Substitutions in a nanobody directed at a MoaD/ThiS family protein

The target was a MoaD/ThiS family protein from a Deltaproteobacteria bacterium.

Target sequence: MAIKIKALQPLSEKIGGNKLEMDWSGGTLGDLLSSLIKKNGPELEKELTGEDGSFAYLVSINGKVKRDISAPIQDGDEIFFFTPLGGG

Starting nanobody, numbered sequentially along the chain: QVQLQESGGGLVQSGGSLRLSCAASRNTDDIDSFGWYRQAPGNQRELVASIVMGVILRYVDSVKGRFTISRDIAENTVYLQMNSLNPEDTAVYYCKGIETGYYYNTHYWGKGTQVTVSS

This is the structural model for those sequences.
Amino acid sequence: MAIKIKALQPLSEKIGGNKLEMDWSGGTLGDLLSSLIKKNGPELEKELTGEDGSFAYLVSINGKVKRDISAPIQDGDEIFFFTPLGGG
Amino acid sequence: QVQLQESGGGLVQSGGSLRLSCAASRNTDDIDSFGWYRQAPGNQRELVASIVMGVILRYVDSVKGRFTISRDIAENTVYLQMNSLNPEDTAVYYCKGIETGYYYNTHYWGKGTQVTVSS
């Protein structure tokens, strides 16, 4: 019924903490991103996009990097948003 | 490696509509962003629309309300629906894909498709 979300600054400031628990009724990585944007507003949407039109972060689900927006998010999953080292 | 191929361009009268397609040569699970760019003769290539992680949509002001970007993941295809076209929309339209990487992003470009809007 819940998932864990981890992030570092500056993203953690936009989602309300560096470790969050979120109620989860099922869905995909894309659904998670939509829910976060709805909850936190346009400043998060801006934070998630790079100037070149890229996604500004890498995402792991249970330690495995995923780029597939169709990837399922299951009850108890740990989602970590982190910054690419090269800065895109 | 992915190859992107645009189609759907052509000649259309002012006020008309076109739907551009950008077909990928394989599934696009590792490509997190797509965009449409256009370039008219003598101009720099400019962003028209983008779709980031399937959920964040961006449009240049001149096309808002007229153009819609969308992605069909199952078909590995990105679309640009262009309505209410005017001559200023005349350009070569390019599809772009971006794969976010740990050290650098990888950019993929299509070859382009011509859109010509007559008065």
């Amino acid at each position: 019924m819940a998932i864990k979300i981890k992030a570092l600054q500056p993203l953690s400031e936009k989602i309300g903490g560096n470790k969050l628990e979120m109620d989860w009724s099922g869905g995909t990585l894309g659904d998670l991103l939509s829910s976060l944007i709805k909850k936190n507003g346009p400043e998060l949407e801006k934070e998630l996009t790079g100037e070149d039109g890229s996604f500004a972060y890498l995402v792991s689900i249970n330690g495995k990097v995923k780029r597939d927006i169709s990837a399922p998010i299951q009850d108890g999953d740990e989602i970590f948003f982190f910054t690419p080292l090269g800065g895109g | 490696q992915v190859q992107l191929q645009e189609s759907g361009g052509g000649l259309v009268q002012s006020g008309g509509s076109l739907r551009l397609s950008c077909a990928a040569s394989r599934n696009t699970d590792d490509i997190d962003s797509f965009g449409w760019y256009r370039q008219a003769p003598g101009n720099q290539r400019e962003l028209v629309a983008s779709i980031v992680m399937g959920v964040i949509l961006r449009y240049v002001d001149s096309v808002k309300g007229r153009f819609t970007i969308s992605r069909d993941i199952a078909e590995n295809t990105v679309y640009l629906q262009m309505n209410s076209l005017n001559p200023e929309d005349t350009a070569v339209y390019y599809c772009k894909g971006i794969e976010t990487g740990y050290y650098y992003n990888t950019h993929y470009w299509g070859k382009g498709t011509q859109v010509t809007v007559s008065s």

Every structure and outcome described here was a prediction drawn from a modelled interface, and none was measured.

The first candidate changed E to D at position 99, in the binder's CDR3, and ranked higher than the starting design. E99 had only grazed target R67, whereas D99 formed a salt bridge with it, suggesting that the shorter side chain placed the charge better. Binder D29 also gained hydrogen bonds to target I69 and S70, although binder S33, I98 and T100 gave up some contact. This design became the current lead.

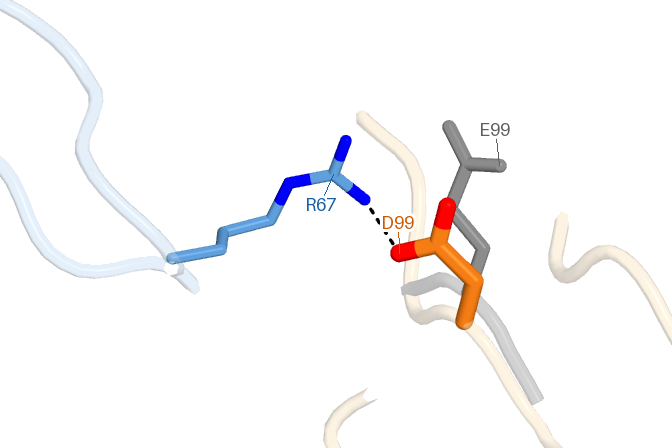
E to D at position 99 beside target R67, with the old side chain in gray, the new one in orange and the target in blue. Dashes in these pictures mark polar contacts in a single prediction; the text goes by what most predictions agree on, which may be fewer bonds.

Substituting D to F at position 29, in CDR1, was predicted to be severely damaging. D29 had hydrogen-bonded to target I69 and S70, while F29 merely rested against target D68. Those bonds apparently mattered more than any relief from removing a negative charge near D68.

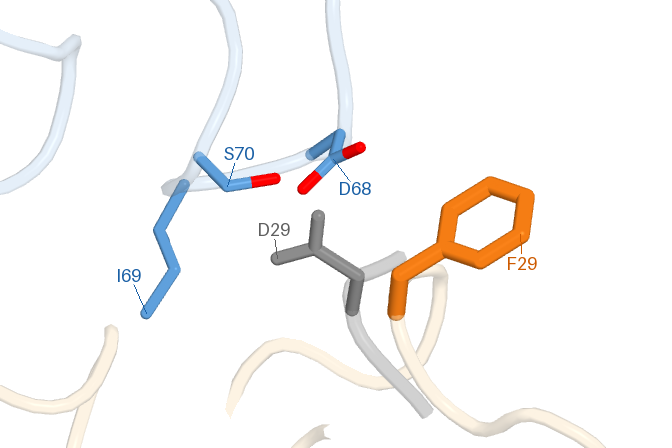
D to F at position 29, with target D68, I69 and S70.

A candidate with I to T at position 56, in CDR2, ranked far lower than the current lead. I56 had lain against target I37, E45 and L48, and with threonine the binder could not be placed reliably. The smaller, more polar side chain probably covered this largely hydrophobic helical surface poorly.

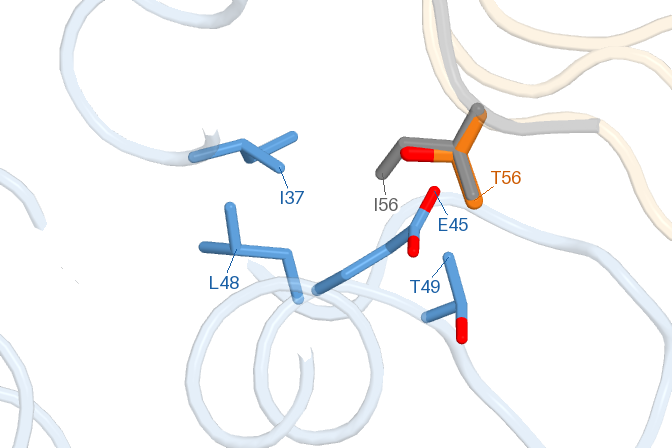
I to T at position 56, with target I37, E45, L48 and T49.

In CDR3, T to Y at position 100 was predicted to be strongly damaging. T100 had hydrogen-bonded to the backbone of target F55 and, through its own backbone, to target R67. No dependable bound arrangement emerged with tyrosine, whose ring may have been too large for a site so near the target's main chain.

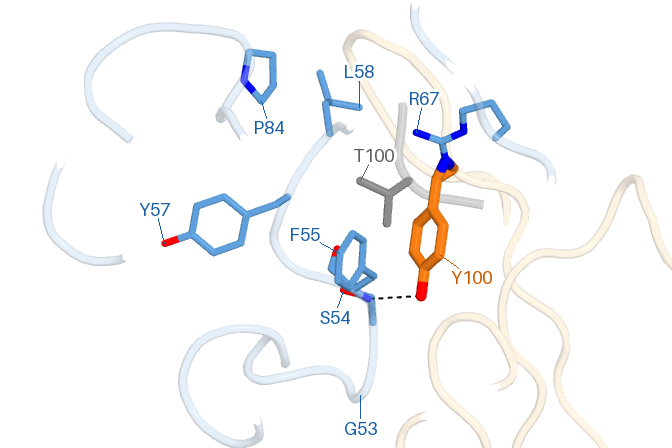
T to Y at position 100, with target residues including F55, L58 and R67.

Changing I to L at position 98, also in CDR3, gave a much lower rank. Both isomers touched target S54, but binder S33 lost its hydrogen bond to the backbone of target G53. Moving the side-chain branch may have disturbed the neighbouring loop, though the contacts hardly explained so large an effect.

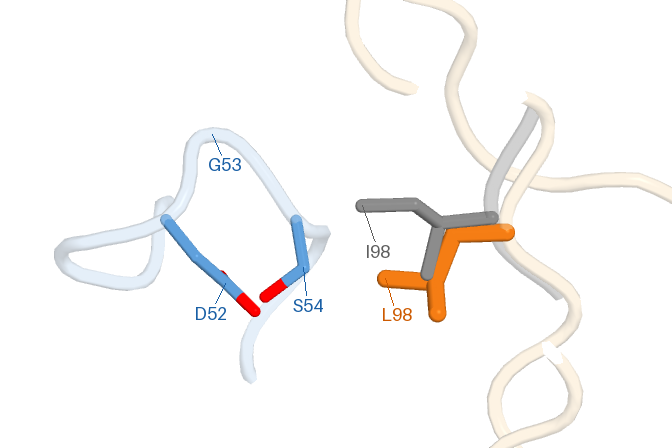
I to L at position 98, with target D52, G53 and S54.

The substitution of Y to L at position 102, in CDR3, was predicted to be damaging. Leucine kept the contact with target L58 and the backbone pairing with target L85, and added packing against the latter, but lost tyrosine's contact with target F82 and backbone bond to G86. Elsewhere, binder D32 gained a hydrogen bond to target F55 and binder D29 lost one to target S70, so the cost may not have been wholly local.

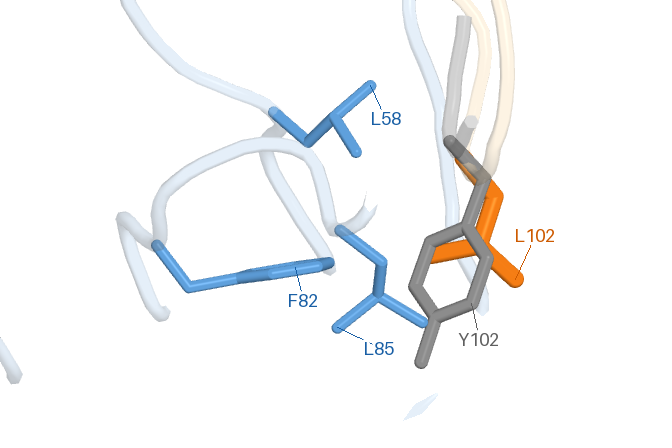
Y to L at position 102, with target L58, F82 and L85.

With D to Y at position 29, the candidate ranked lower. Like phenylalanine, tyrosine leaned on target D68 without the hydrogen bonds to target I69 and S70. Added contacts, from binder I98 to target G53 and binder H107 to target D52, might explain why the penalty was smaller this time.

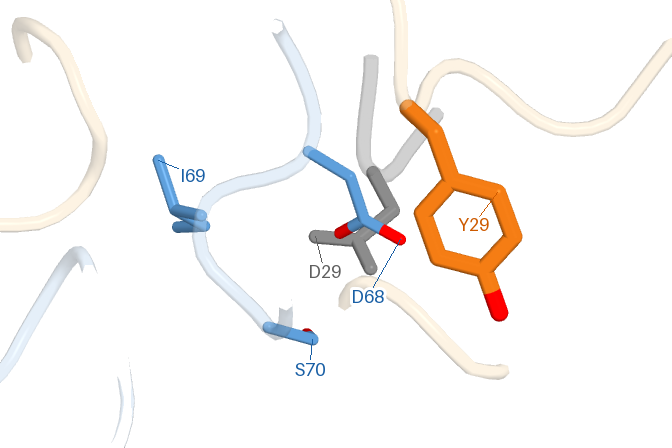
D to Y at position 29, with target D68, I69 and S70.

In CDR2, L to K at position 57 was predicted to be advantageous. Neither residue made a lasting contact with the target, so any benefit was presumably indirect. Binder D29 gained packing against target I69 and binder Y102 against target P84, while binder T100 lost its backbone bond to target R67. These shifts gave no clear explanation. K57 joined D99 in the current lead.

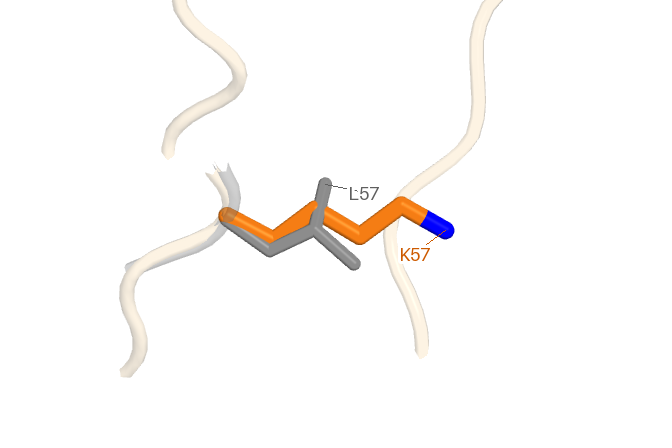
L to K at position 57, with no target residue near enough to be drawn.

A change of D to N at position 30, in CDR1, ranked lower. D30 had lain against target R67, which asparagine scarcely reached, and neighbouring binder D29 lost its packing and hydrogen bonds with target I69. Since aspartate and asparagine are similar in size, the negative charge probably helped hold the loop near the arginine.

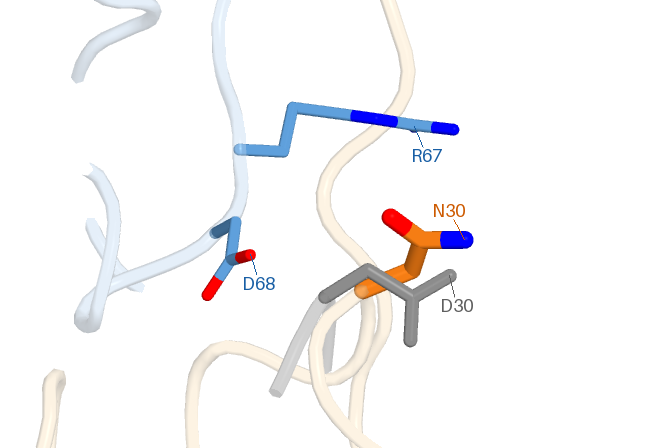
D to N at position 30, with target R67 and D68.

The candidate carrying I to S at position 56 ranked far lower. In place of isoleucine's fit against target I37, E45 and L48, serine gave no trustworthy model of the complex. Together with the threonine result, this suggested a need for hydrophobic bulk here.

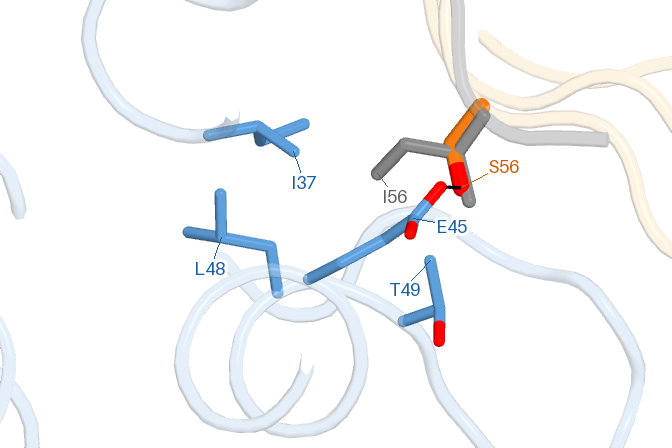
I to S at position 56, with target I37, E45, L48 and T49.

Substituting I to T at position 31, in CDR1, was predicted to be highly damaging. I31 had only brushed target I69, and T31 made no consistent contact. Binder D29, however, lost its hold on I69, a loss that hydrogen bonds gained by binder T100 and N105 evidently did not offset. Isoleucine may therefore have supported the shape of the loop.

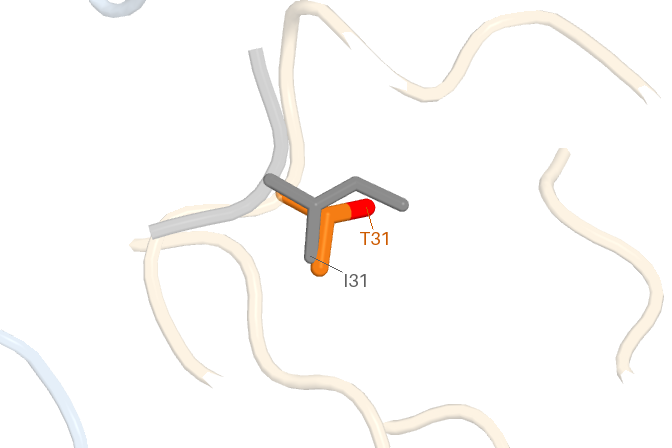
I to T at position 31, with no target residue near enough to be drawn.

With D to Q at position 32, also in CDR1, the candidate ranked higher. Glutamine preserved the packing against target F55 and added a hydrogen bond to the backbone of target R67, plausibly because its amide reaches further and, unlike a carboxylate, can donate a hydrogen bond. Binder T100 recovered its backbone bond to R67 and binder S33 met target S54, although binder Y102 left target P84. Q32 was carried forward with K57 and D99.

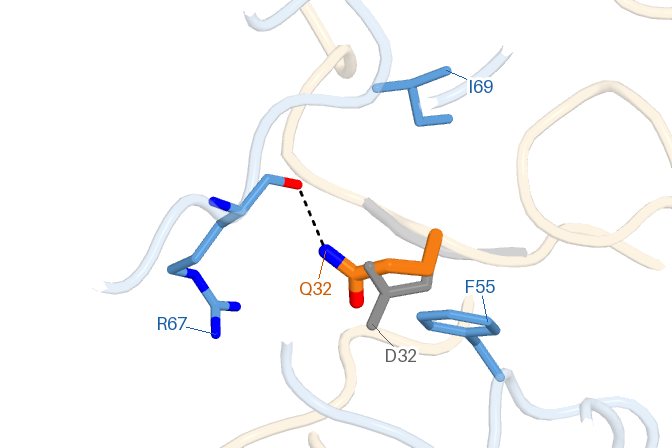
D to Q at position 32, with target F55, R67 and I69.

Tried again on this new lead, Y to L at position 102 was predicted to be tolerated, ranking about level with it. Leucine again lost target F82 while holding target L58 and L85. This time there was no bond to target G86 to lose, and binder D29 kept its bond to target S70, either of which might explain the milder result. The current lead retained tyrosine.

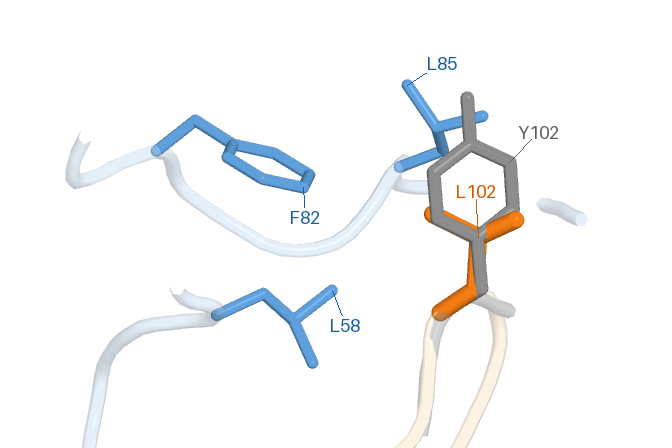
Y to L at position 102, with target L58, F82 and L85.

A change of Y to W at position 102 left the rank essentially unchanged. The larger ring kept tyrosine's contacts and extended to target V65, while the backbone gained a bond to target G86 and binder N105 bonded to target S54. The extra contacts brought no evident advantage, and the substitution was not adopted.

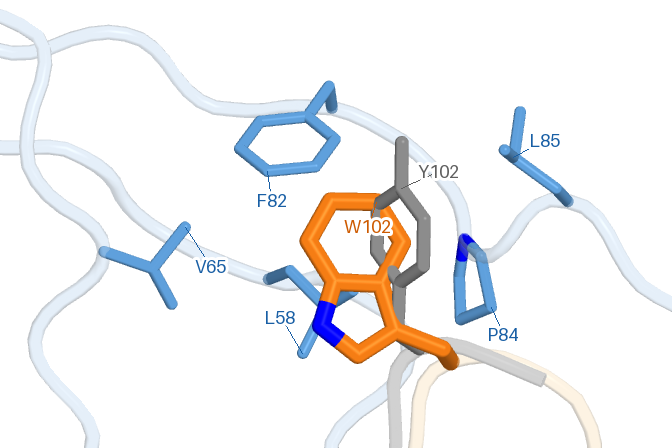
Y to W at position 102, with target L58, V65, F82, P84 and L85.

In CDR2, M to F at position 53 was predicted to be damaging. Both side chains sat among target L29, L33, F55 and I69, so the contacts alone did not account for the difference. Flexible methionine may have fitted this hydrophobic pocket more comfortably than a rigid ring.

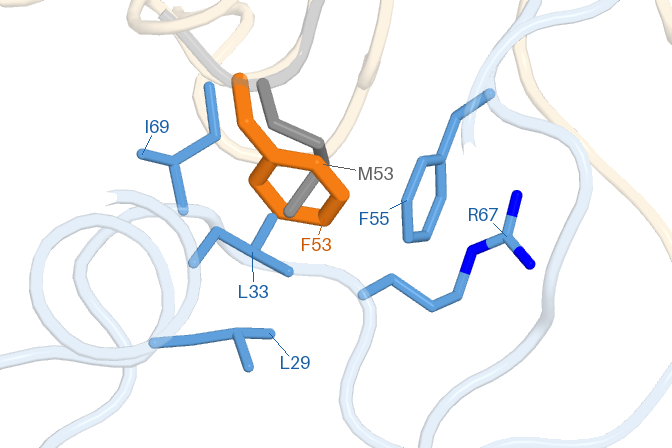
M to F at position 53, with target L29, L33, F55, R67 and I69.

The candidate with V to T at position 52, in CDR2, ranked higher and became the current lead. Threonine kept valine's contacts with target T49 and F55, gave up that with S54, and formed a hydrogen bond to the backbone of target G53. Its hydroxyl probably satisfied the target loop with little change in side-chain shape. Binder framework residue L47 also came against target D52.

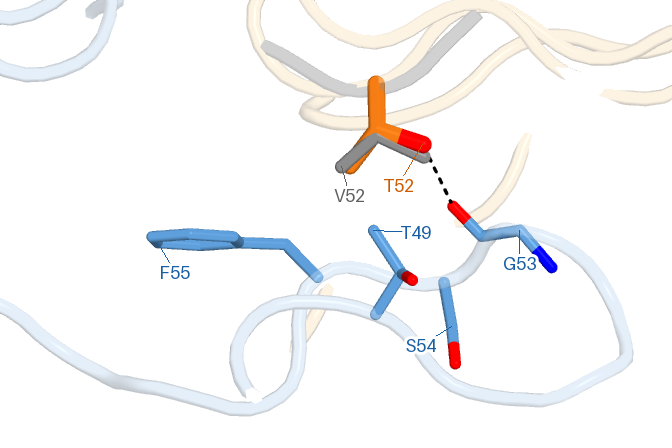
V to T at position 52, with target T49, G53, S54 and F55.

The best design overall combined Q32, T52, K57 and D99. It ranked far higher than the starting nanobody, and its interface was modelled with confidence.

Final sequence: QVQLQESGGGLVQSGGSLRLSCAASRNTDDIQSFGWYRQAPGNQRELVASITMGVIKRYVDSVKGRFTISRDIAENTVYLQMNSLNPEDTAVYYCKGIDTGYYYNTHYWGKGTQVTVSS

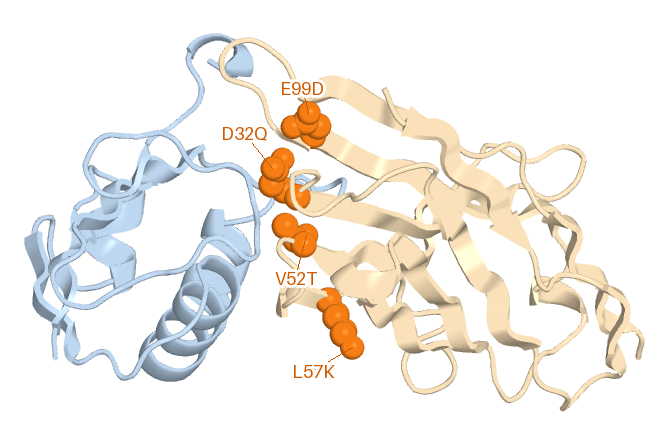
The final complex, with the target in pale blue, the binder in pale orange and the side chains that differ from the start as orange spheres.

Against this target, the predictions favored a binder that paired hydrophobic anchors with well-placed polar groups. The anchors lay in CDR2: methionine at position 53 in the pocket of target L29, L33, F55 and I69, and isoleucine at position 56 against target I37, E45 and L48. Binder position 102, beside target L58 and L85, was more permissive, accepting tyrosine, tryptophan or leucine once K57 and Q32 were present.

Along the target's loops, the favored binder residues were aspartate at 29 for hydrogen bonds to target I69 and S70, aspartates at 30 and 99 near target R67, and glutamine at 32 and threonines at 52 and 100 for bonds to the target backbone. Isoleucine at 31 and 98 and lysine at 57 were also preferred, perhaps for indirect reasons. The predictions argued against aromatic rings at binder positions 29, 53 and 100, small polar residues at 31 and 56, leucine at 98, and loss of the charge at 30.